# Mutations at the interface of a nanobody and a thioredoxin-like protein

The target was the thioredoxin-like fold domain-containing protein from Kaistella carnis.

Target sequence: MSCKIILKNAAISALIFGSSWCSACPEELLQISGLYSKWKEQGVEVVFVSLDTDAEVFKNFVERFPFVSISDYKKWESSAVKNYHIFETPTIFFAG

Starting nanobody, numbered sequentially: EVQLVESGGGLVQAGGSLRLSCVASGITLPPLLLAWYRQPPGNERDWVATILLHSTEYADSVKGRFTVSRDNAKNTLYLQMNSLEPEDTATYYCWDADNNIWGQGTLVTVSS

The predicted pose of the binder on its target:
Amino acid sequence: MSCKIILKNAAISALIFGSSWCSACPEELLQISGLYSKWKEQGVEVVFVSLDTDAEVFKNFVERFPFVSISDYKKWESSAVKNYHIFETPTIFFAG
Amino acid sequence: EVQLVESGGGLVQAGGSLRLSCVASGITLPPLLLAWYRQPPGNERDWVATILLHSTEYADSVKGRFTVSRDNAKNTLYLQMNSLEPEDTATYYCWDADNNIWGQGTLVTVSS
Repeated sequence: MSCKIILKNAAISALIFGSSWCSACPEELLQISGLYSKWKEQGVEVVFVSLDTDAEVFKNFVERFPFVSISDYKKWESSAVKNYHIFETPTIFFAG
Repeated sequence: EVQLVESGGGLVQAGGSLRLSCVASGITLPPLLLAWYRQPPGNERDWVATILLHSTEYADSVKGRFTVSRDNAKNTLYLQMNSLEPEDTATYYCWDADNNIWGQGTLVTVSS
């Protein structure tokens, strides 16, 4: 339980589900990108899970983001979508 | 200089409700990531709830009873606590991850 002893450390992991075609996602991901280095210093990690199905679209979309971005290119059939029961984008999960 | 001040704590009977406020001063932009933590007497500070943009998440022990929200016009983060239990007794802190600043805390005591 060492992370619970750090009074300033939130130890938060955010899984963000979205896509290049989600209307709110580009702006929100850019806002998070601007703060990511500060959050990371405090133990916050961000992983973007993309519902994009085209590899070039995905790569072009995420190339500027400082956080890890992944896609298995299966949209709503993605194992991550099924495992987390995602029904909309953007969706943000927190793990402590 | 960014400062956070919590308020709204106090003594309440089990089953009761309280709403905590965390007012930010010295900020130029509303923070994206805000959280509530609590420290029970003699214990470590535990995570309670997080809000990132419009998304919220809660610790299992408070899910369904507590609601986090924010009013960016007032630079205020709220925690609505319902169905309070003696185990909710703690000092409650707000955290602004964007500025890495904590409030001084507000004490909540839930009597049985």

All structures and outcomes below were predicted computationally and have not been tested in experiments.

## The CDR2 and CDR3 loops

The first variant introduced E57L into the starting nanobody, the initial template, where Glu57 in CDR2 lay against target Phe94. Predicted affinity fell sharply, and no reliable binding mode emerged. Although leucine usually suits an aromatic neighbour, this position may need a polar side chain.

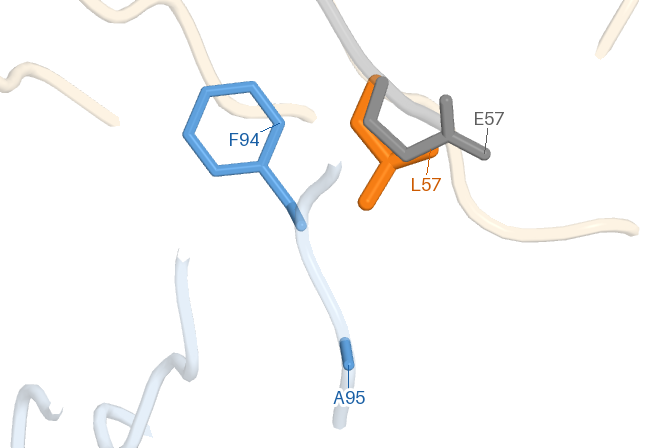
E57L is shown with the old side chain in gray, the new one in orange, and target Phe94 and Ala95 in blue. These views use one predicted model apiece and draw its polar contacts as dashes; the text goes by what most predictions agree on, which may be fewer bonds.

N100Y replaced a CDR3 asparagine that touched target Gln42 and hydrogen-bonded to it. The mutation was predicted to diminish binding. Tyrosine kept the contact without the bond, the nanobody shifted, and its Leu52 left target Ile32. The ring was probably too bulky to preserve the original geometry.

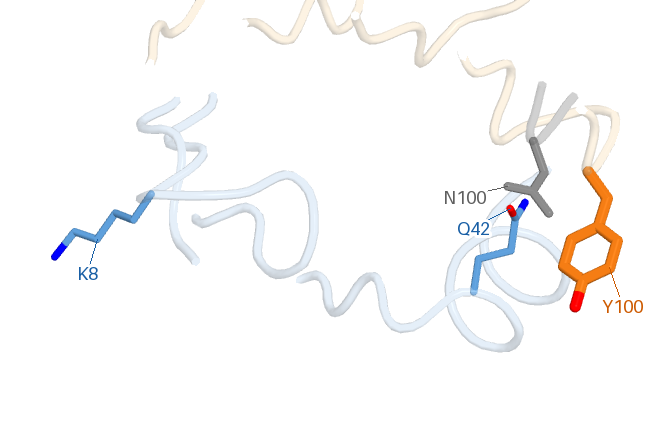
N100Y is shown beside target Lys8 and Gln42.

L53K and A97S were made together. Leu53 in CDR2 had rested on target Glu28, while Ala97 in CDR3 only grazed target Trp39. The pair was predicted to be highly damaging, and the nanobody could not be placed with confidence. Any attraction between lysine and the target glutamate apparently failed to compensate for the changes.

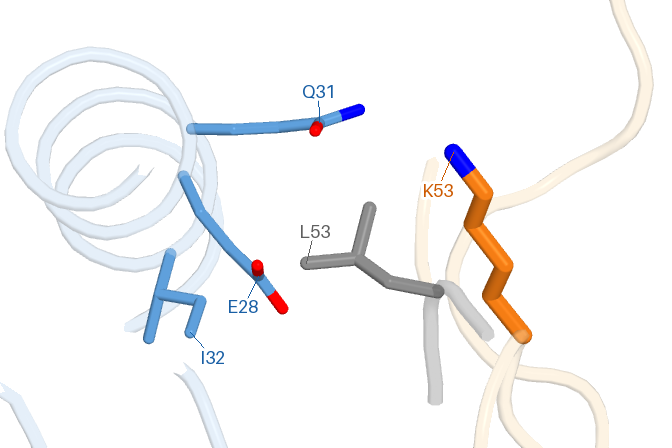
L53K appears with target Glu28, Gln31 and Ile32.

The next variant combined L52G with A97F. Leu52 in CDR2 had contacted target Ile32, Trp39, Ile92 and Phe94, whereas Ala97 scarcely reached the target. A large predicted loss followed, with no dependable complex. Removing leucine from this hydrophobic patch or crowding in a phenylalanine could each explain it.

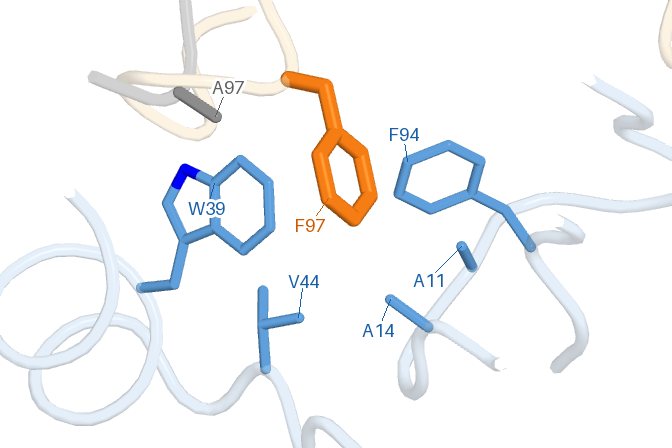
A97F is drawn among target Ala11, Ala14, Trp39, Val44 and Phe94.

L53I and N100D altered the leucine on target Glu28 and the asparagine bonded to target Gln42. Together they were predicted to diminish binding greatly, and the new contacts were uncertain. Branching nearer the backbone at position 53 or the added charge at position 100 may have been responsible.

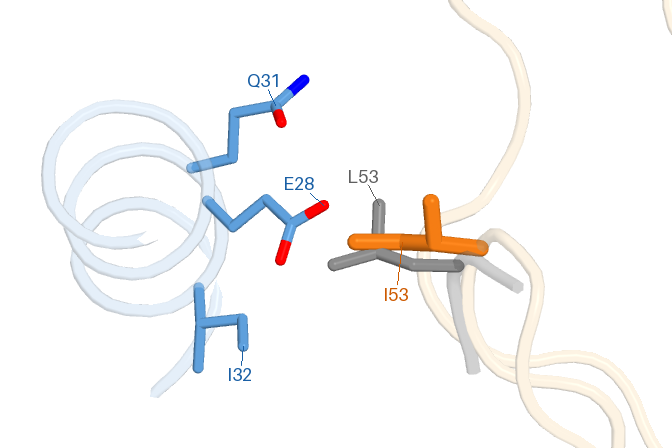
L53I is overlaid on the template's pose near target Glu28, Gln31 and Ile32.

## The helical face of the target and its neighbouring strands

L32G removed a CDR1 side chain that lay across the target's helical residues Gln31, Ile32, Leu35 and Trp39. On its own, it was predicted to be severely damaging. No clear binding mode remained, probably because glycine left this largely nonpolar surface uncovered and loosened the loop.

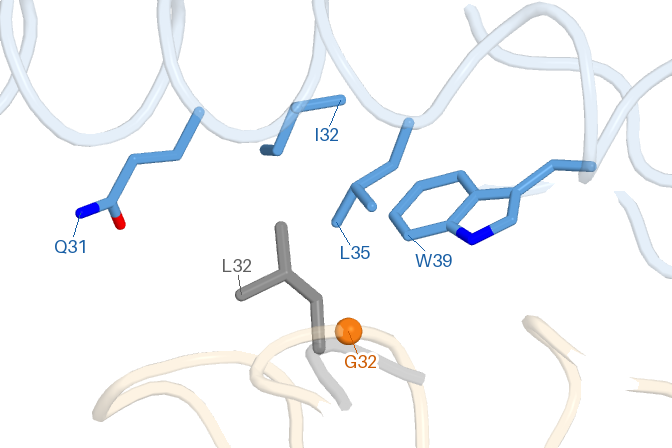
L32G is shown facing target Gln31, Ile32, Leu35 and Trp39.

T56P changed a CDR2 threonine at the fringe of target Phe94, and N100D again replaced the partner of target Gln42. Predicted affinity dropped steeply, leaving the nanobody's placement unresolved. Proline may have distorted CDR2, but its effect could not be separated from that of the aspartate.

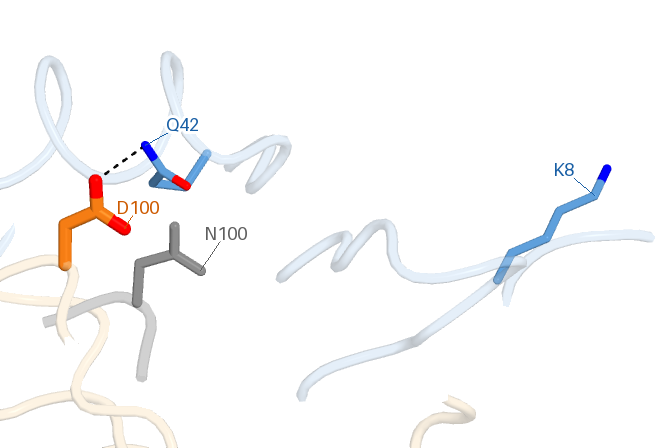
N100D appears next to target Lys8 and Gln42.

L53A shortened the side chain on target Glu28, while D98N neutralised a CDR3 aspartate that touched target Leu35 and hydrogen-bonded to target Trp39. The predicted loss was large, and no contacts could be assigned reliably. Reduced packing and a weaker hydrogen-bond acceptor were both plausible causes.

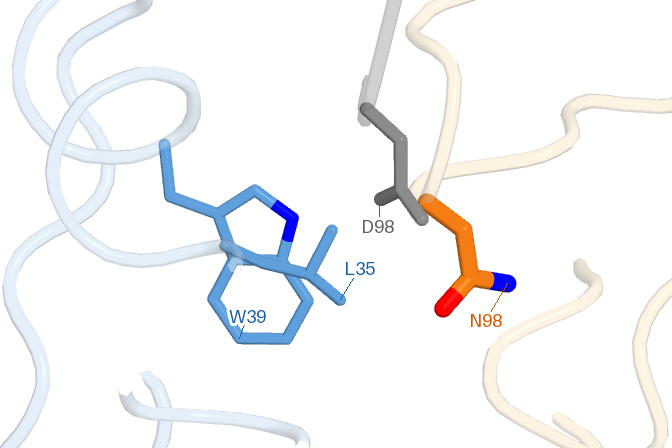
D98N is drawn with target Leu35 and Trp39.

D98I changed only that aspartate, the partner of target Leu35 and Trp39. It was predicted to be strongly damaging and gave no well-defined complex. An isoleucine side chain cannot accept a hydrogen bond from tryptophan, so the result suggested that polar recognition mattered more here than extra hydrophobic surface.

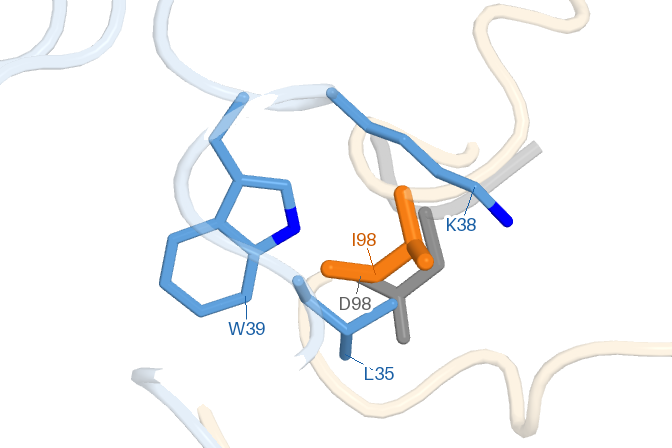
D98I is superimposed on the template's pose beside target Leu35, Lys38 and Trp39.

W95M was paired with N100D. Trp95 in CDR3 had spanned target Ile12, Gln42 and Val44, and binder Asn100 had bonded to the same glutamine. Predicted affinity fell, and the binding mode was uncertain. Methionine may have replaced the broad ring poorly, though the contacts did not explain why this loss was smaller than in the other N100D variants.

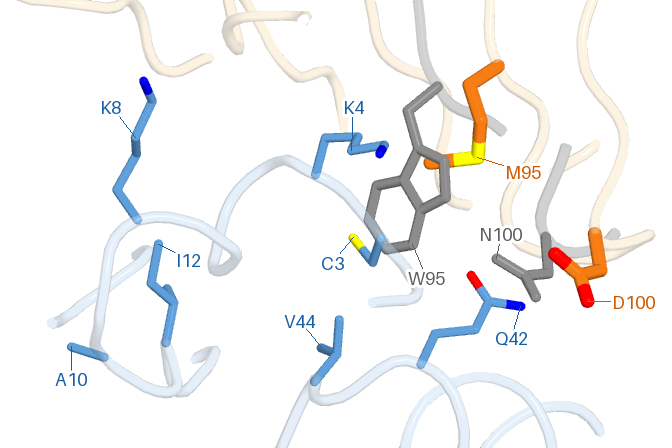
W95M and N100D are shown with target residues including Ala10, Ile12, Gln42 and Val44.

S55G removed a small CDR2 side chain that sat against the target's strand residues Ile92 and Phe94. The result was a large predicted loss, without a trustworthy placement. Serine may have contributed both by filling space and by keeping the loop less flexible than glycine would.

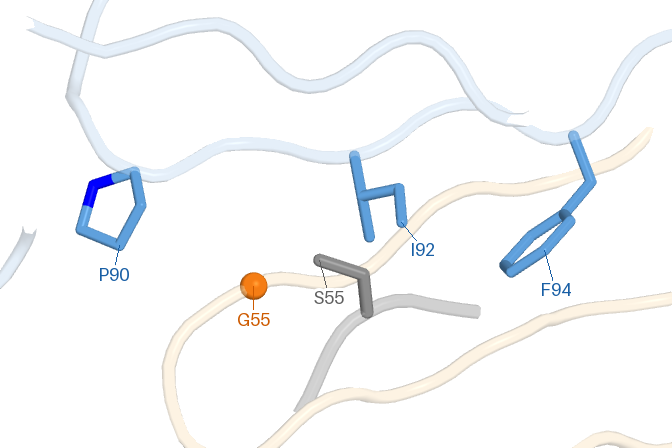
S55G appears alongside target Pro90, Ile92 and Phe94.

L32N put an amide in place of the leucine on target Gln31, Ile32, Leu35 and Trp39, and D98E lengthened the aspartate bonded to that tryptophan. The combination was predicted to diminish binding severely, and the interface was poorly defined. Polarity on a nonpolar patch or a displaced carboxylate could have been the cause.

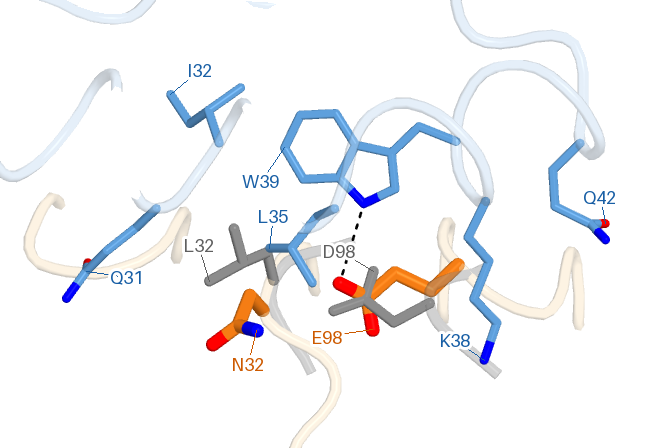
L32N and D98E are drawn with target Gln31, Ile32, Leu35, Lys38, Trp39 and Gln42.

L32V shortened the same leucine on the helical face, and N100T replaced the asparagine bonded to target Gln42. This variant was predicted to be advantageous and became the template. Valine retained target Gln31, Leu35 and Trp39 but not Ile32, while threonine kept both the contact and the bond with Gln42. Binder Trp95 also gained a hydrogen bond to target Gln42, and binder Asp98 a backbone hydrogen bond to target Lys38. The compact side chains may have let CDR3 settle closer, although neither mutation was tested alone.

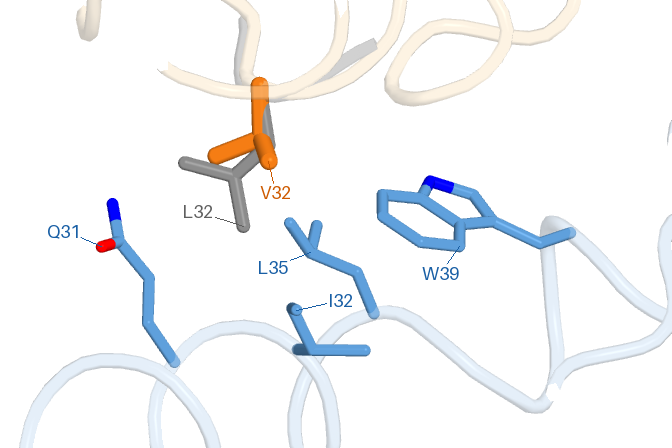
L32V is shown against target Gln31, Ile32, Leu35 and Trp39.

## The surfaces around target Phe94 and Trp39

On the template carrying L32V and N100T, E57N replaced the glutamate beside target Phe94. It was predicted to be tolerated, with essentially no change, and was not kept. Asparagine touched target Leu7 and hydrogen-bonded to its backbone, but binder Tyr37 lost target Ala10, and binder Thr50 and Leu52 both lost target Phe94. These changes probably cancelled out.

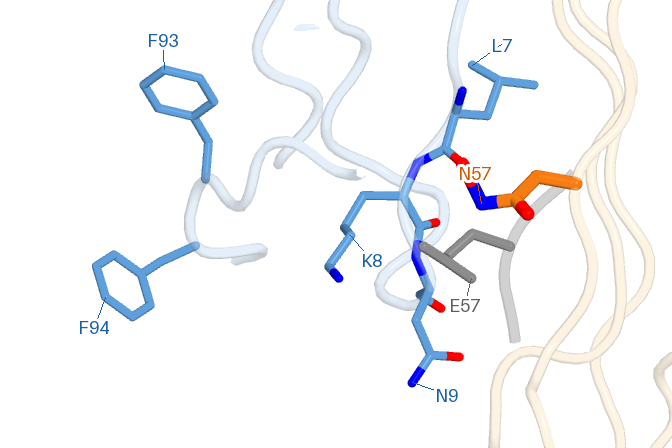
E57N appears with target Leu7, Lys8, Asn9, Phe93 and Phe94.

V32N and E57W changed the valine on target Gln31, Leu35 and Trp39 and the glutamate on target Phe94. Predicted affinity fell far below that of the template, and no credible complex formed. Either mutation could have contributed, since asparagine at position 32 and a hydrophobic residue at position 57 had each featured in earlier predicted losses.

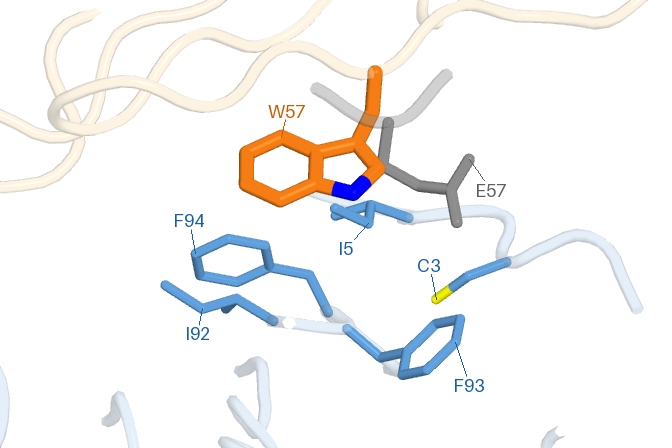
E57W is drawn near target Cys3, Ile5, Ile92, Phe93 and Phe94.

T50A trimmed a CDR2 threonine that contacted target Phe94. It brought a predicted gain and was carried into the template. Alanine still met the same ring, so the contacts alone did not explain the gain. A small nonpolar side chain may simply have fitted there without burying a hydroxyl group.

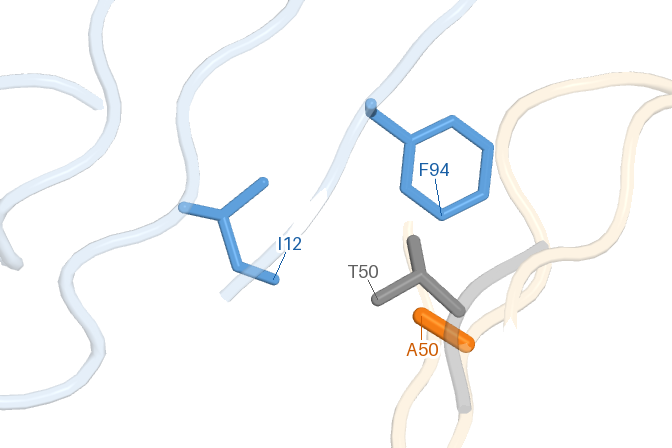
T50A is shown beside target Ile12 and Phe94.

I51V and L53Q were then combined in CDR2. Ile51 had only brushed target Phe94, whereas binder Leu53 now lay against target Glu28 and Ile92. The variant was predicted to be very damaging, and its contacts were unresolved. Every replacement of Leu53 had accompanied a large predicted loss, suggesting that its shape mattered, but each came with a second mutation.

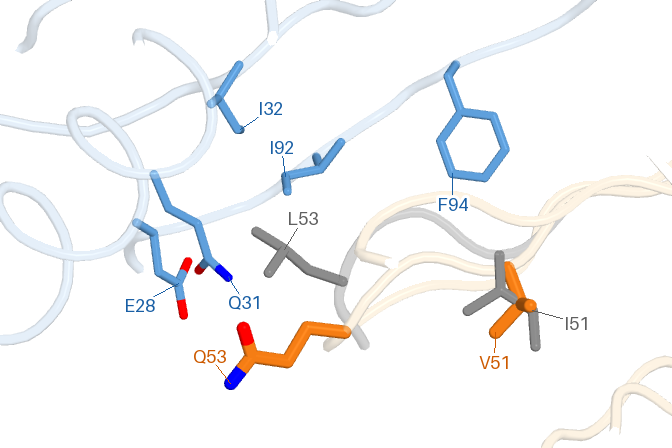
I51V and L53Q are overlaid on the template's pose with target Glu28, Gln31, Ile32, Ile92 and Phe94.

A50E replaced the alanine on target Phe94, and L52M the leucine on target Trp39, Ile92 and Phe94. A large predicted loss resulted, with no reliable binding mode. Burying a charge against the aromatic ring was a plausible cause, although methionine may also have fitted less well than leucine.

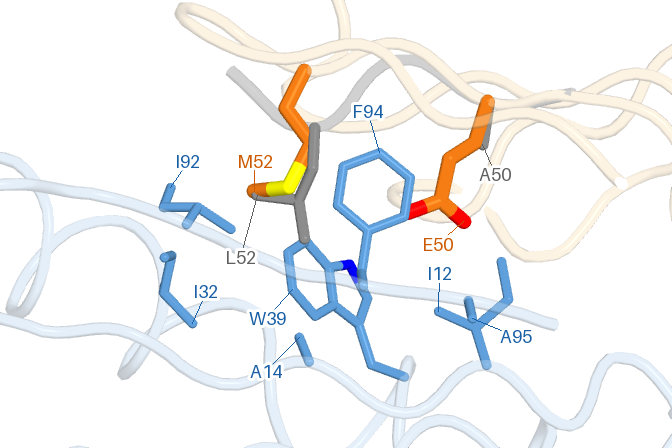
A50E and L52M are superimposed on the template's pose among target residues including Ile12, Trp39, Ile92 and Phe94.

D98H replaced the aspartate that touched target Leu35, hydrogen-bonded to target Trp39 and made a backbone bond to target Lys38. It was predicted to diminish binding greatly, and the nanobody's position became uncertain. As with D98I, the likely reason was the loss of a short carboxylate suited to the tryptophan's ring NH.

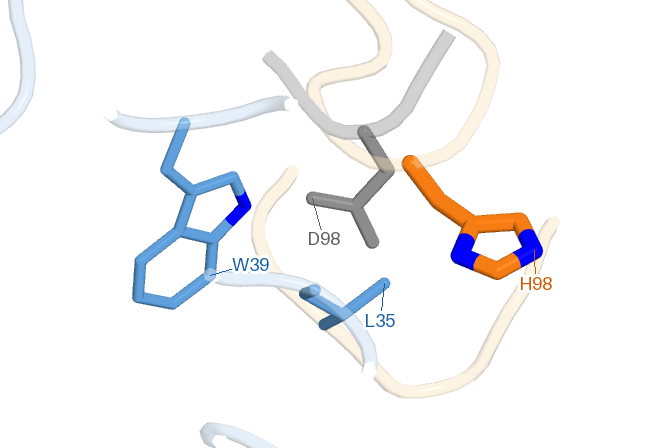
D98H appears next to target Leu35 and Trp39.

## The interface as a whole

The best design carried L32V, T50A and N100T. It showed a large predicted gain over the starting nanobody, and its interface was modelled with moderate confidence.

Final sequence: EVQLVESGGGLVQAGGSLRLSCVASGITLPPVLLAWYRQPPGNERDWVAAILLHSTEYADSVKGRFTVSRDNAKNTLYLQMNSLEPEDTATYYCWDADNTIWGQGTLVTVSS

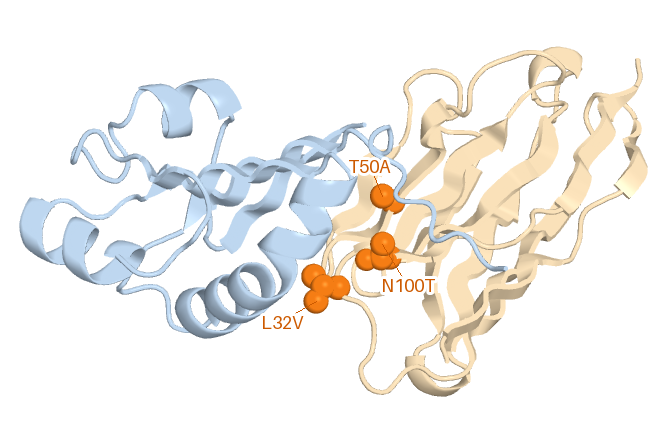
The final complex is shown with the target in pale blue, the binder in pale orange and the mutated side chains as orange spheres.

The predictions favoured a binder that covered the hydrophobic surface around target Trp39 and Phe94 with closely fitting nonpolar side chains. Binder Val32 and Leu33 met the helical face, Ala50 lay on the strand, Leu52 bridged the two, and Leu53 reached target Glu28 and Ile92. CDR3 supplied polar anchors, with Asp98 bonded to target Trp39 and Lys38, and with binder Trp95, Thr100 and the Ala97 backbone bonded to target Gln42. In the framework, Tyr37 contacted target Ala10 and Trp47 met target Ala95 and Gly96, though neither was varied.

Single mutations argued against glycine at binder positions 32 and 55, isoleucine or histidine at 98, tyrosine at 100, and leucine at 57, where the polar glutamate and asparagine fared about equally. Paired mutations gave less direct grounds for keeping Leu52, Leu53 and Trp95, and for avoiding asparagine at 32 and negative charge at 50 or 100.